The antibody in this series covered a patch of acylphosphatase where a glycine-containing loop runs into a helix, bordered by neighbouring strands and loops. This surface offers a binder tyrosine rings, exposed backbone groups and a positively charged arginine.

Target sequence: MSLSDIVRMEATVMGMVQGVYFRQYTLQEARRLNLVGWVANQPDGAVRVVAEGNIEALNQFLEYLHKGSPASHVRDVAVNWTAAGDEFTDFRVRYL

Starting antibody Fv: VH: QVQLQESGPGLVKPSQTLSLTCSFSGFSLSTSGLAVGWIRQPSGKGLEWLAYIFSDGLIVYNPSLKSRLTISKDTSKNQVSLKITSVTAADTAVYFCARRDEFAASYWGQGTLVTVSS VL: DIQMTQSTSSLSASVGDRVTITCRASQRINNLVAWYQQKPGKAVKLLIYYANTLQSGVPSRFSGSGSGTDYTLTISSLQQEDFATYFCQQDYYDTLTFGQGTKLEIK

A model of the two together, with the target as the first chain:
Amino acid sequence: MSLSDIVRMEATVMGMVQGVYFRQYTLQEARRLNLVGWVANQPDGAVRVVAEGNIEALNQFLEYLHKGSPASHVRDVAVNWTAAGDEFTDFRVRYL
Amino acid sequence: QVQLQESGPGLVKPSQTLSLTCSFSGFSLSTSGLAVGWIRQPSGKGLEWLAYIFSDGLIVYNPSLKSRLTISKDTSKNQVSLKITSVTAADTAVYFCARRDEFAASYWGQGTLVTVSS
Amino acid sequence: DIQMTQSTSSLSASVGDRVTITCRASQRINNLVAWYQQKPGKAVKLLIYYANTLQSGVPSRFSGSGSGTDYTLTISSLQQEDFATYFCQQDYYDTLTFGQGTKLEIK
């Protein structure tokens, strides 16, 4: 059951975003913002992110996803907002 | 010219802490996106990655070893250090430091042998 | 964790031969593969990154190829200085893993 002030952001980050520690920097930022969810490399070269938390933290997180890790080059971030599933207790790197 | 050189104790007794230092020249660990880290090779065996520390302070450890590893940097001295606690004979290896550029470890040191023995 | 398997532990060839060394990942790694050369008594040398990009200063007889789980390092015309052990390494997952190595012995 989701709380009324908790939302879910699902994002696909496209560009030169694999092999540049994008997931580790994303994990660090999500924890700093007290977000829960996961980040994973996709087979097509993109990075998939699912995050739940308050909307202000998620907007800051989205700003980060557009910047990425120092060695990355983010071309685009496709975002979908949904109701929180309340299924996460931490933020983790996941393997797809 | 990019150069990295490892220094270590040579011999460490079981259960003690192994301390290693990488001294490097020809670059500074202040340039965005660079990391320095450690890889080891037991005799006649393959390579095992241990850790990286990035110029901005991000640290990444090998998950199977992370409870025993501490990596740190001293940017003003061009040094990166690694500590491994509670060593056993399985920690006997040649230890390399290396600079990671974007996609790979582009420059390596010559390695230093550490033997764990009573 | 991801296993990188170099099924051939040693390989013998003559100067001038075309040599192929293979590496298989236990899961897809999306071309995030590097190849390294280790010679006795010398620092490890990066040859190839991102599956097929030649590192600066590496002779053009070295090349990389592959996709998905199967990757290769090719030496198009083997030279005496190519006697070494070759390692693949994946960088797709957070745990960076190396293959066990393939020792190339020149006849």
């Amino acid at each position: 059951m989701s709380l009324s002030d908790i939302v879910r952001m699902e994002a696909t980050v496209m560009g030169m975003v694999q092999g540049v520690y994008f997931r580790q920097y994303t994990l660090q930022e999500a924890r700093r913002l007290n977000l829960v969810g996961w980040v994973a490399n996709q087979p097509d070269g993109a990075v998939r992110v699912v995050a739940e938390g308050n909307i202000e933290a998620l907007n800051q997180f989205l700003e980060y996803l557009h910047k990425g890790s120092p060695a990355s080059h983010v071309r685009d971030v496709a975002v979908n907002w949904t109701a929180a599933g309340d299924e996460f207790t931490d933020f983790r790197v996941r393997y797809l | 010219q990019v150069q990295l050189q490892e220094s270590g104790p040579g011999l460490v007794k079981p259960s003690q802490t192994l301390s290693l230092t990488c001294s490097f020249s020809g670059f500074s660990l202040s340039t965005s996106g660079l990391a320095v880290g450690w890889i080891r090779q037991p005799s006649g065996k393959g390579l095992e990655w241990l850790a990286y520390i990035f110029s901005d302070g991000l640290i990444v450890y090998n998950p199977s070893l992370k409870s025993r590893l501490t990596i740190s940097k001293d940017t003003s001295k061009n040094q990166v250090s690694l500590k491994i606690t509670s060593v056993t004979a399985a920690d006997t290896a040649v230890y390399f430091c290396a600079r990671r550029d974007e996609f790979a470890a582009s420059y390596w040191g010559q390695g230093t042998l550490v033997t764990v023995s009573s | 964790d991801i296993q990188m398997t170099q099924s051939t532990s040693s390989l013998s060839a003559s100067v001038g031969d075309r040599v192929t060394i293979t590496c298989r990942a236990s899961q897809r790694i999306n071309n995030l593969v590097a190849w390294y050369q280790q010679k006795p008594g010398k620092a490890v040398k990066l040859l190839i990154y991102y599956a097929n990009t030649l590192q600066s200063g590496v002779p053009s007889r070295f090349s990389g190829s592959g996709s998905g789980t199967d990757y290769t390092l090719t030496i198009s015309s083997l030279q005496q200085e190519d006697f070494a052990t070759y390692f693949c390494q994946q960088d797709y997952y957070d745990t960076l893993t190396f293959g066990q190595g393939t020792k190339l012995e020149i006849k």

All structures and binding effects described here were predicted by computation, and none was measured. Residues are numbered sequentially along each chain, without a standard antibody numbering scheme. Each design added one mutation to the parent, the best variant up to that point, and was compared with it.

## Design 1: heavy-chain Leu58→Asn

Heavy-chain Leu58, in CDR-H2, rested against Tyr25 on the target's helix. Replacing it with asparagine was predicted to destabilize the complex severely. The variant could not be placed reliably on the target, so its contacts were unknown, but a polar amide was probably a poor substitute for leucine against the ring.

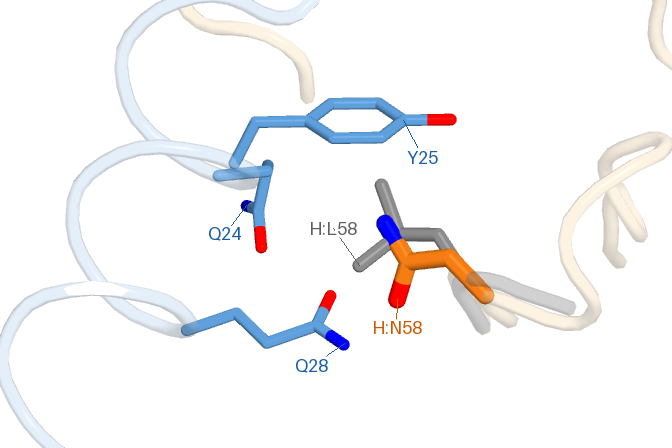
Heavy-chain Leu58→Asn beside target Gln24, Tyr25 and Gln28, with the old side chain in gray, the new one in orange and target residues in blue. In every panel, a dashed line is a polar contact in that particular model; the description keeps to bonds found in a majority of the models.

## Design 2: light-chain Asp94→Pro

In CDR-L3, light-chain Asp94 formed a salt bridge with target Arg23, and both hydrogen-bonded to and lay against target Gln24. Proline brought a large predicted destabilization, with no dependable binding arrangement. It cannot form a salt bridge, and its rigid ring may also have distorted the loop.

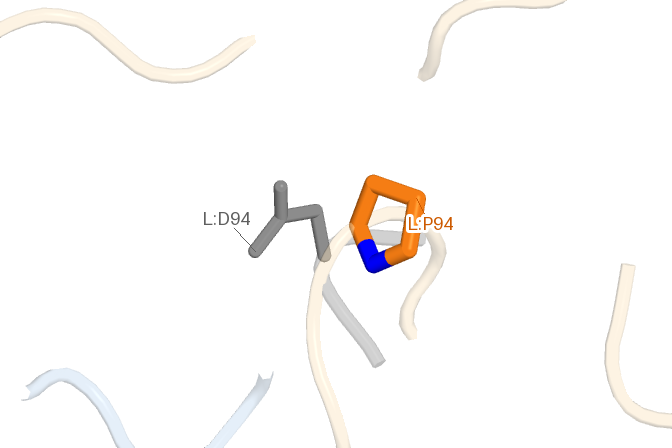
Light-chain Asp94→Pro, with the parent overlaid on the variant's pose.

## Design 3: light-chain Asp94→His

The same light-chain aspartate, partner to target Arg23 and Gln24, next became histidine. This too was predicted to destabilize the complex greatly, and the starting antibody remained the parent. The variant's placement was again uncertain. Histidine can form hydrogen bonds, which suggested that polarity alone could not replace a compact negative charge.

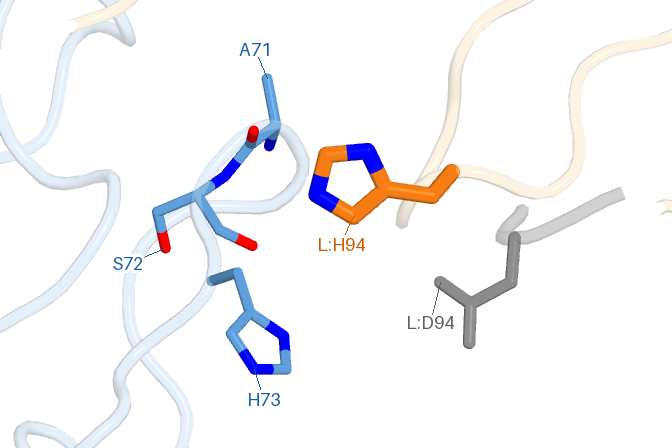
Light-chain Asp94→His with target Ala71, Ser72 and His73, the parent being overlaid on the variant's pose.

## Design 4: heavy-chain Glu102→Arg

Heavy-chain Glu102, in CDR-H3, only grazed target Gly19, Val20 and Ala71. Arginine was predicted to stabilize the complex, and this design became the parent. The new residue hydrogen-bonded to the backbone of target Ala71. Arginine's long side chain can donate a hydrogen bond to a backbone carbonyl, as glutamate's cannot, which plausibly explained the gain.

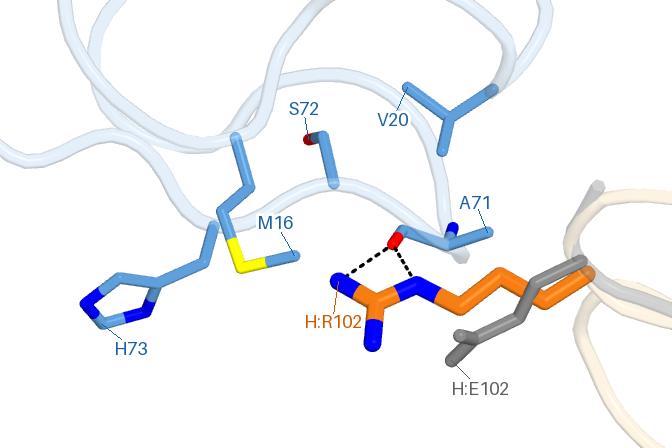
Heavy-chain Glu102→Arg among target Met16, Val20, Ala71, Ser72 and His73.

## Design 5: heavy-chain Val60→Tyr

Heavy-chain Val60, in CDR-H2, sat against target Tyr21 and Gln24. Tyrosine destabilized the modelled complex and was not kept. It touched the same two residues, but contact with target Val20 passed from heavy-chain Phe103 to heavy-chain Arg102, and light-chain Tyr92 gained a hydrogen bond to the backbone of target Asn41. The bulkier side chain may have nudged the interface into a poorer fit.

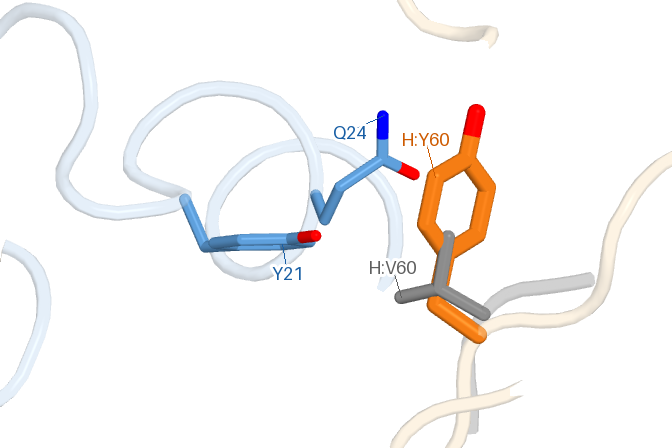
Heavy-chain Val60→Tyr next to target Tyr21 and Gln24.

## Design 6: light-chain Leu96→Asp

Light-chain Leu96, in CDR-L3, made only marginal contact with target Tyr21. The mutation to aspartate was predicted to stabilize the complex and was carried forward. Aspartate touched that tyrosine just as faintly, so the contacts did not explain the gain.

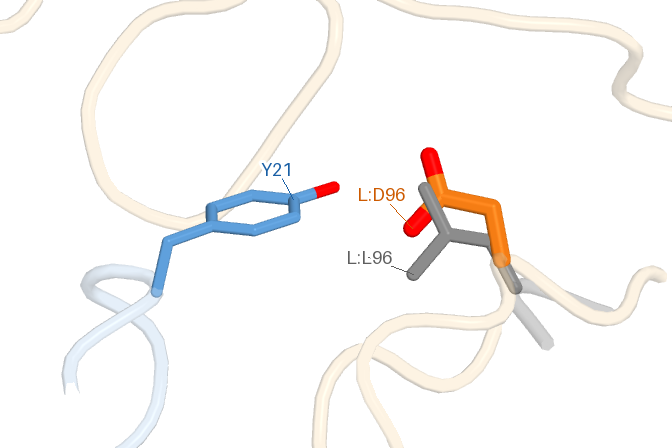
Light-chain Leu96→Asp near target Tyr21.

## Design 7: heavy-chain Arg102→Trp

In the model of the new parent, heavy-chain Arg102 leaned on target Val20. With tryptophan there, the complex was predicted to be strongly destabilized, so arginine stayed. The indole lay against target Ala71 instead. A rigid, uncharged ring probably lacked the flexible reach and polar tip that suited arginine to these target loops.

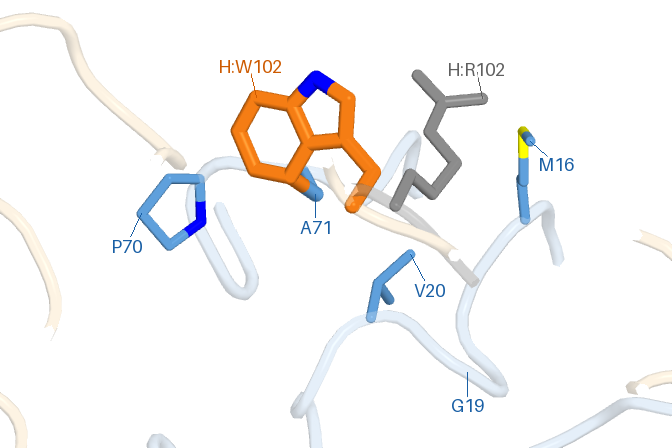
Heavy-chain Arg102→Trp with target Met16, Gly19, Val20, Pro70 and Ala71.

## Design 8: heavy-chain Asp56→Gly

Heavy-chain Asp56, in CDR-H2, hydrogen-bonded to target Tyr25 and packed against it. Glycine was predicted to destabilize the complex and was set aside. It made no lasting contact with the target. Heavy-chain Leu58 picked up contact with target Gln24, but this apparently did not make up for the lost hold on the tyrosine.

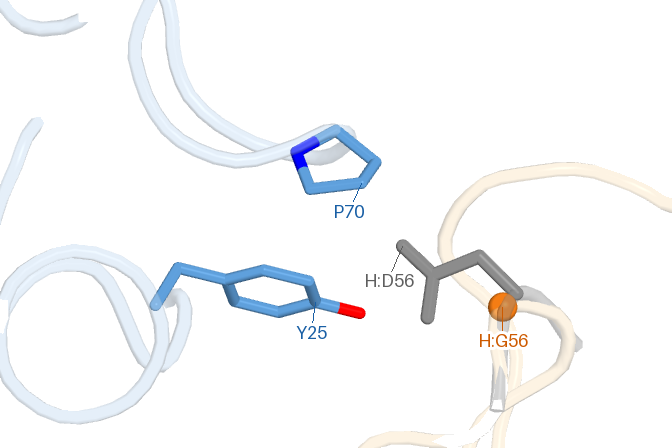
Heavy-chain Asp56→Gly alongside target Tyr25 and Pro70.

## Design 9: light-chain Asp91→Asn

Light-chain Asp91, in CDR-L3, just brushed target Gly19. Exchanging it for asparagine stabilized the complex in the prediction, giving a new parent. Asparagine formed a hydrogen bond to that glycine's backbone. The two side chains are nearly the same shape, so the likely advantage was an amide that could donate a hydrogen bond where the carboxylate could only accept one.

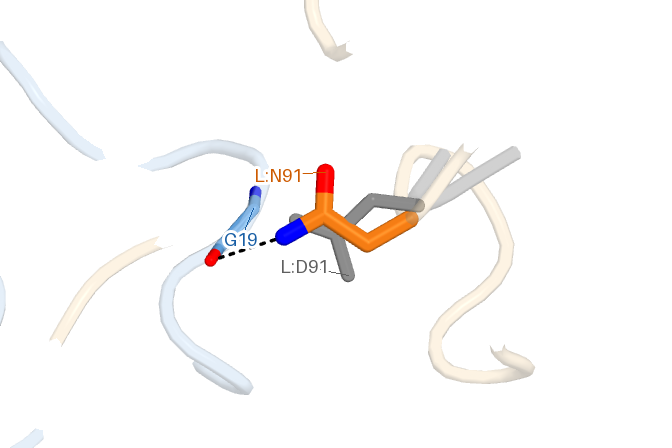
Light-chain Asp91→Asn beside target Gly19.

## Design 10: light-chain Asp94→Gln

Light-chain Asp94 now lay against target Tyr21 and Gln24 while keeping its salt bridge to target Arg23. Glutamine was predicted to destabilize the complex sharply, and the parent was retained. The new residue had only a glancing contact with target Tyr95. As with proline and histidine, loss of the negative charge was the likeliest cause, although shape may also have mattered.

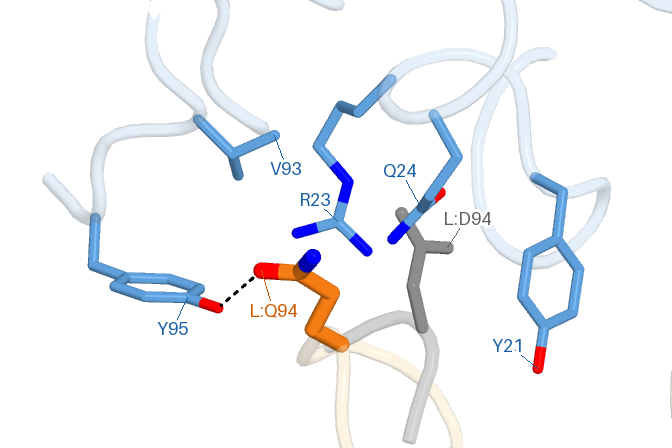
Light-chain Asp94→Gln with target Tyr21, Arg23, Gln24, Val93 and Tyr95.

## Design 11: light-chain Asn91→Leu

Light-chain Asn91, hydrogen-bonded to the backbone of target Gly19, was changed to the similarly sized leucine. A large destabilization of the complex was predicted, so asparagine remained. Leucine scarcely met the glycine, and heavy-chain Arg102 took over contact with target Val20 from heavy-chain Phe103. Neither leucine nor aspartate has a side-chain donor, which supported the hydrogen bond as the source of asparagine's advantage.

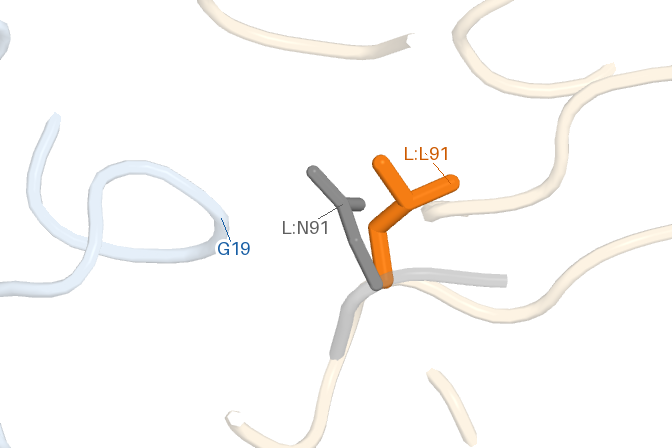
Light-chain Asn91→Leu near target Gly19.

## Design 12: heavy-chain Phe103→Ile

Heavy-chain Phe103, in CDR-H3, spread across target Met16, Gly19 and Val20. Isoleucine was predicted to destabilize the complex and was dropped. It kept only the contact with the glycine. Both side chains are hydrophobic, so the breadth of the aromatic ring probably made the difference.

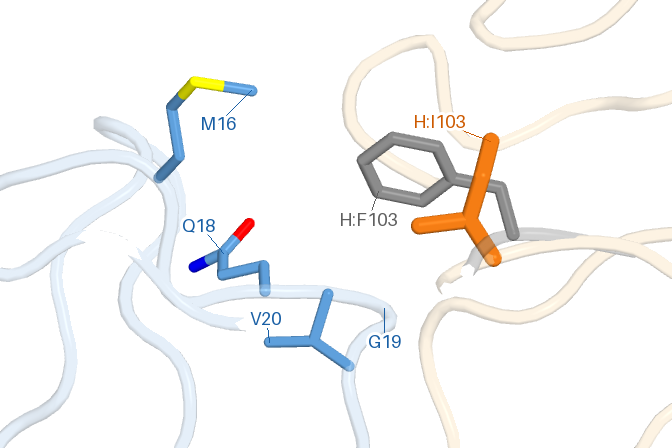
Heavy-chain Phe103→Ile with target Met16, Gln18, Gly19 and Val20.

## Design 13: heavy-chain Asp56→Phe

Heavy-chain Asp56 still held target Tyr25 through packing and a hydrogen bond. Introducing phenylalanine destabilized the computed complex, leaving the parent in place. The ring found no stable partner on the target, although heavy-chain Arg102 gained contact with target Val20. Taken with the glycine variant, this suggested that the tyrosine needed a hydrogen-bonding partner here, which added bulk could not replace.

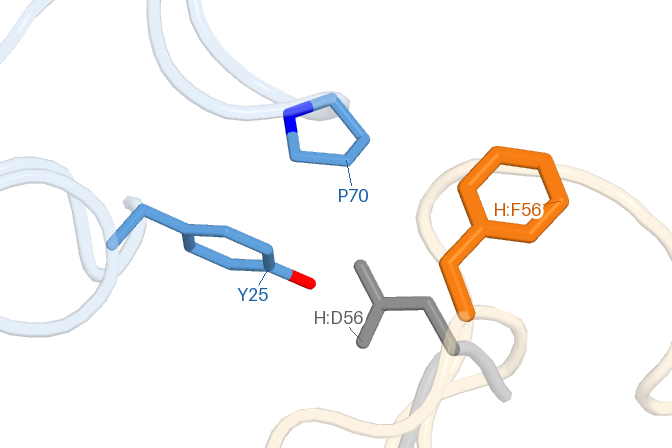
Heavy-chain Asp56→Phe near target Tyr25 and Pro70.

## Design 14: light-chain Leu32→Tyr

Light-chain Leu32, in CDR-L1, nestled against target Gln18 and Gly19. Tyrosine was predicted to destabilize the complex greatly and was not adopted. It kept both contacts and even added a hydrogen bond to the backbone of target Gln18. However, heavy-chain Arg102 lost its bond to target Ala71, and heavy-chain Phe103 lost contact with target Gly19. The larger ring may have crowded CDR-H3, costing more than the new bond supplied.

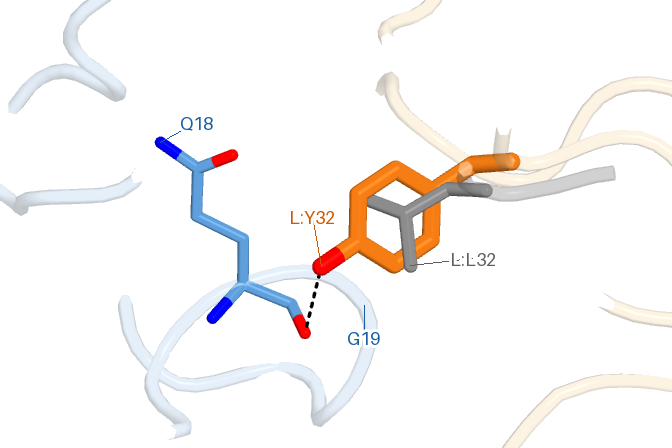
Light-chain Leu32→Tyr next to target Gln18 and Gly19.

## Design 15: light-chain Tyr93→Asp

Light-chain Tyr93, in CDR-L3, rested on target Tyr95. Aspartate was predicted to stabilize the complex, and the mutation was kept. It only skimmed target Arg23 and Tyr95, but light-chain Tyr50 gained contact with target Met16, and light-chain Asp94 gained a hydrogen bond to the backbone of target Tyr21. The smaller side chain may have let the light chain settle more closely, perhaps helped by extra negative charge near the arginine.

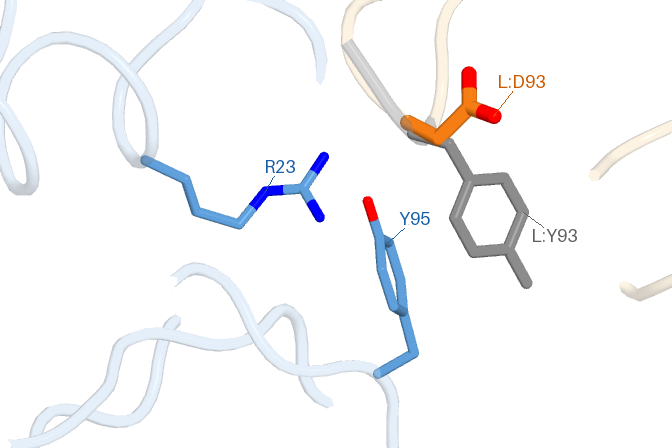
Light-chain Tyr93→Asp with target Arg23 and Tyr95.

## What the predictions favor

The best design combined heavy-chain Glu102→Arg with light-chain Asp91→Asn, Tyr93→Asp and Leu96→Asp. Together these were predicted to stabilize the complex greatly relative to the start, and the interface was modelled with confidence.

Final antibody Fv: VH: QVQLQESGPGLVKPSQTLSLTCSFSGFSLSTSGLAVGWIRQPSGKGLEWLAYIFSDGLIVYNPSLKSRLTISKDTSKNQVSLKITSVTAADTAVYFCARRDRFAASYWGQGTLVTVSS VL: DIQMTQSTSSLSASVGDRVTITCRASQRINNLVAWYQQKPGKAVKLLIYYANTLQSGVPSRFSGSGSGTDYTLTISSLQQEDFATYFCQQNYDDTDTFGQGTKLEIK

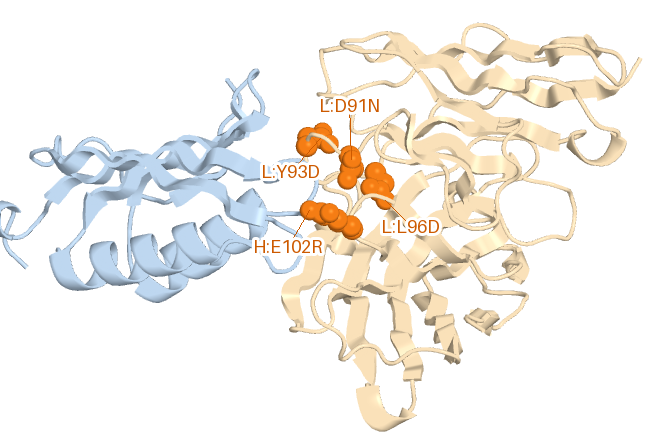
The final complex, with the target in pale blue, the antibody in pale orange and the mutated side chains as orange spheres.

On the target's helix, the predictions favor aspartate at light-chain 94 to pair with target Arg23, and aspartate at heavy-chain 56 with leucine at heavy-chain 58 to hold target Tyr25. Beside target Tyr21, they prefer compact valine to tyrosine at heavy-chain 60.

Along the target's loops, they favor hydrogen-bond donors facing the backbone: asparagine at light-chain 91 for target Gly19, and arginine at heavy-chain 102 for target Ala71. A broad aromatic ring at heavy-chain 103 suits the surface formed by target Met16, Gly19 and Val20. Aspartates at light-chain 93 and 96 are also favored, despite little direct contact.

The predictions argue against removing the charge at light-chain 94, giving up the hydrogen bonds at heavy-chain 56 and light-chain 91, or placing large rings at light-chain 32 and heavy-chain 60 and 102, even where a ring adds a local contact.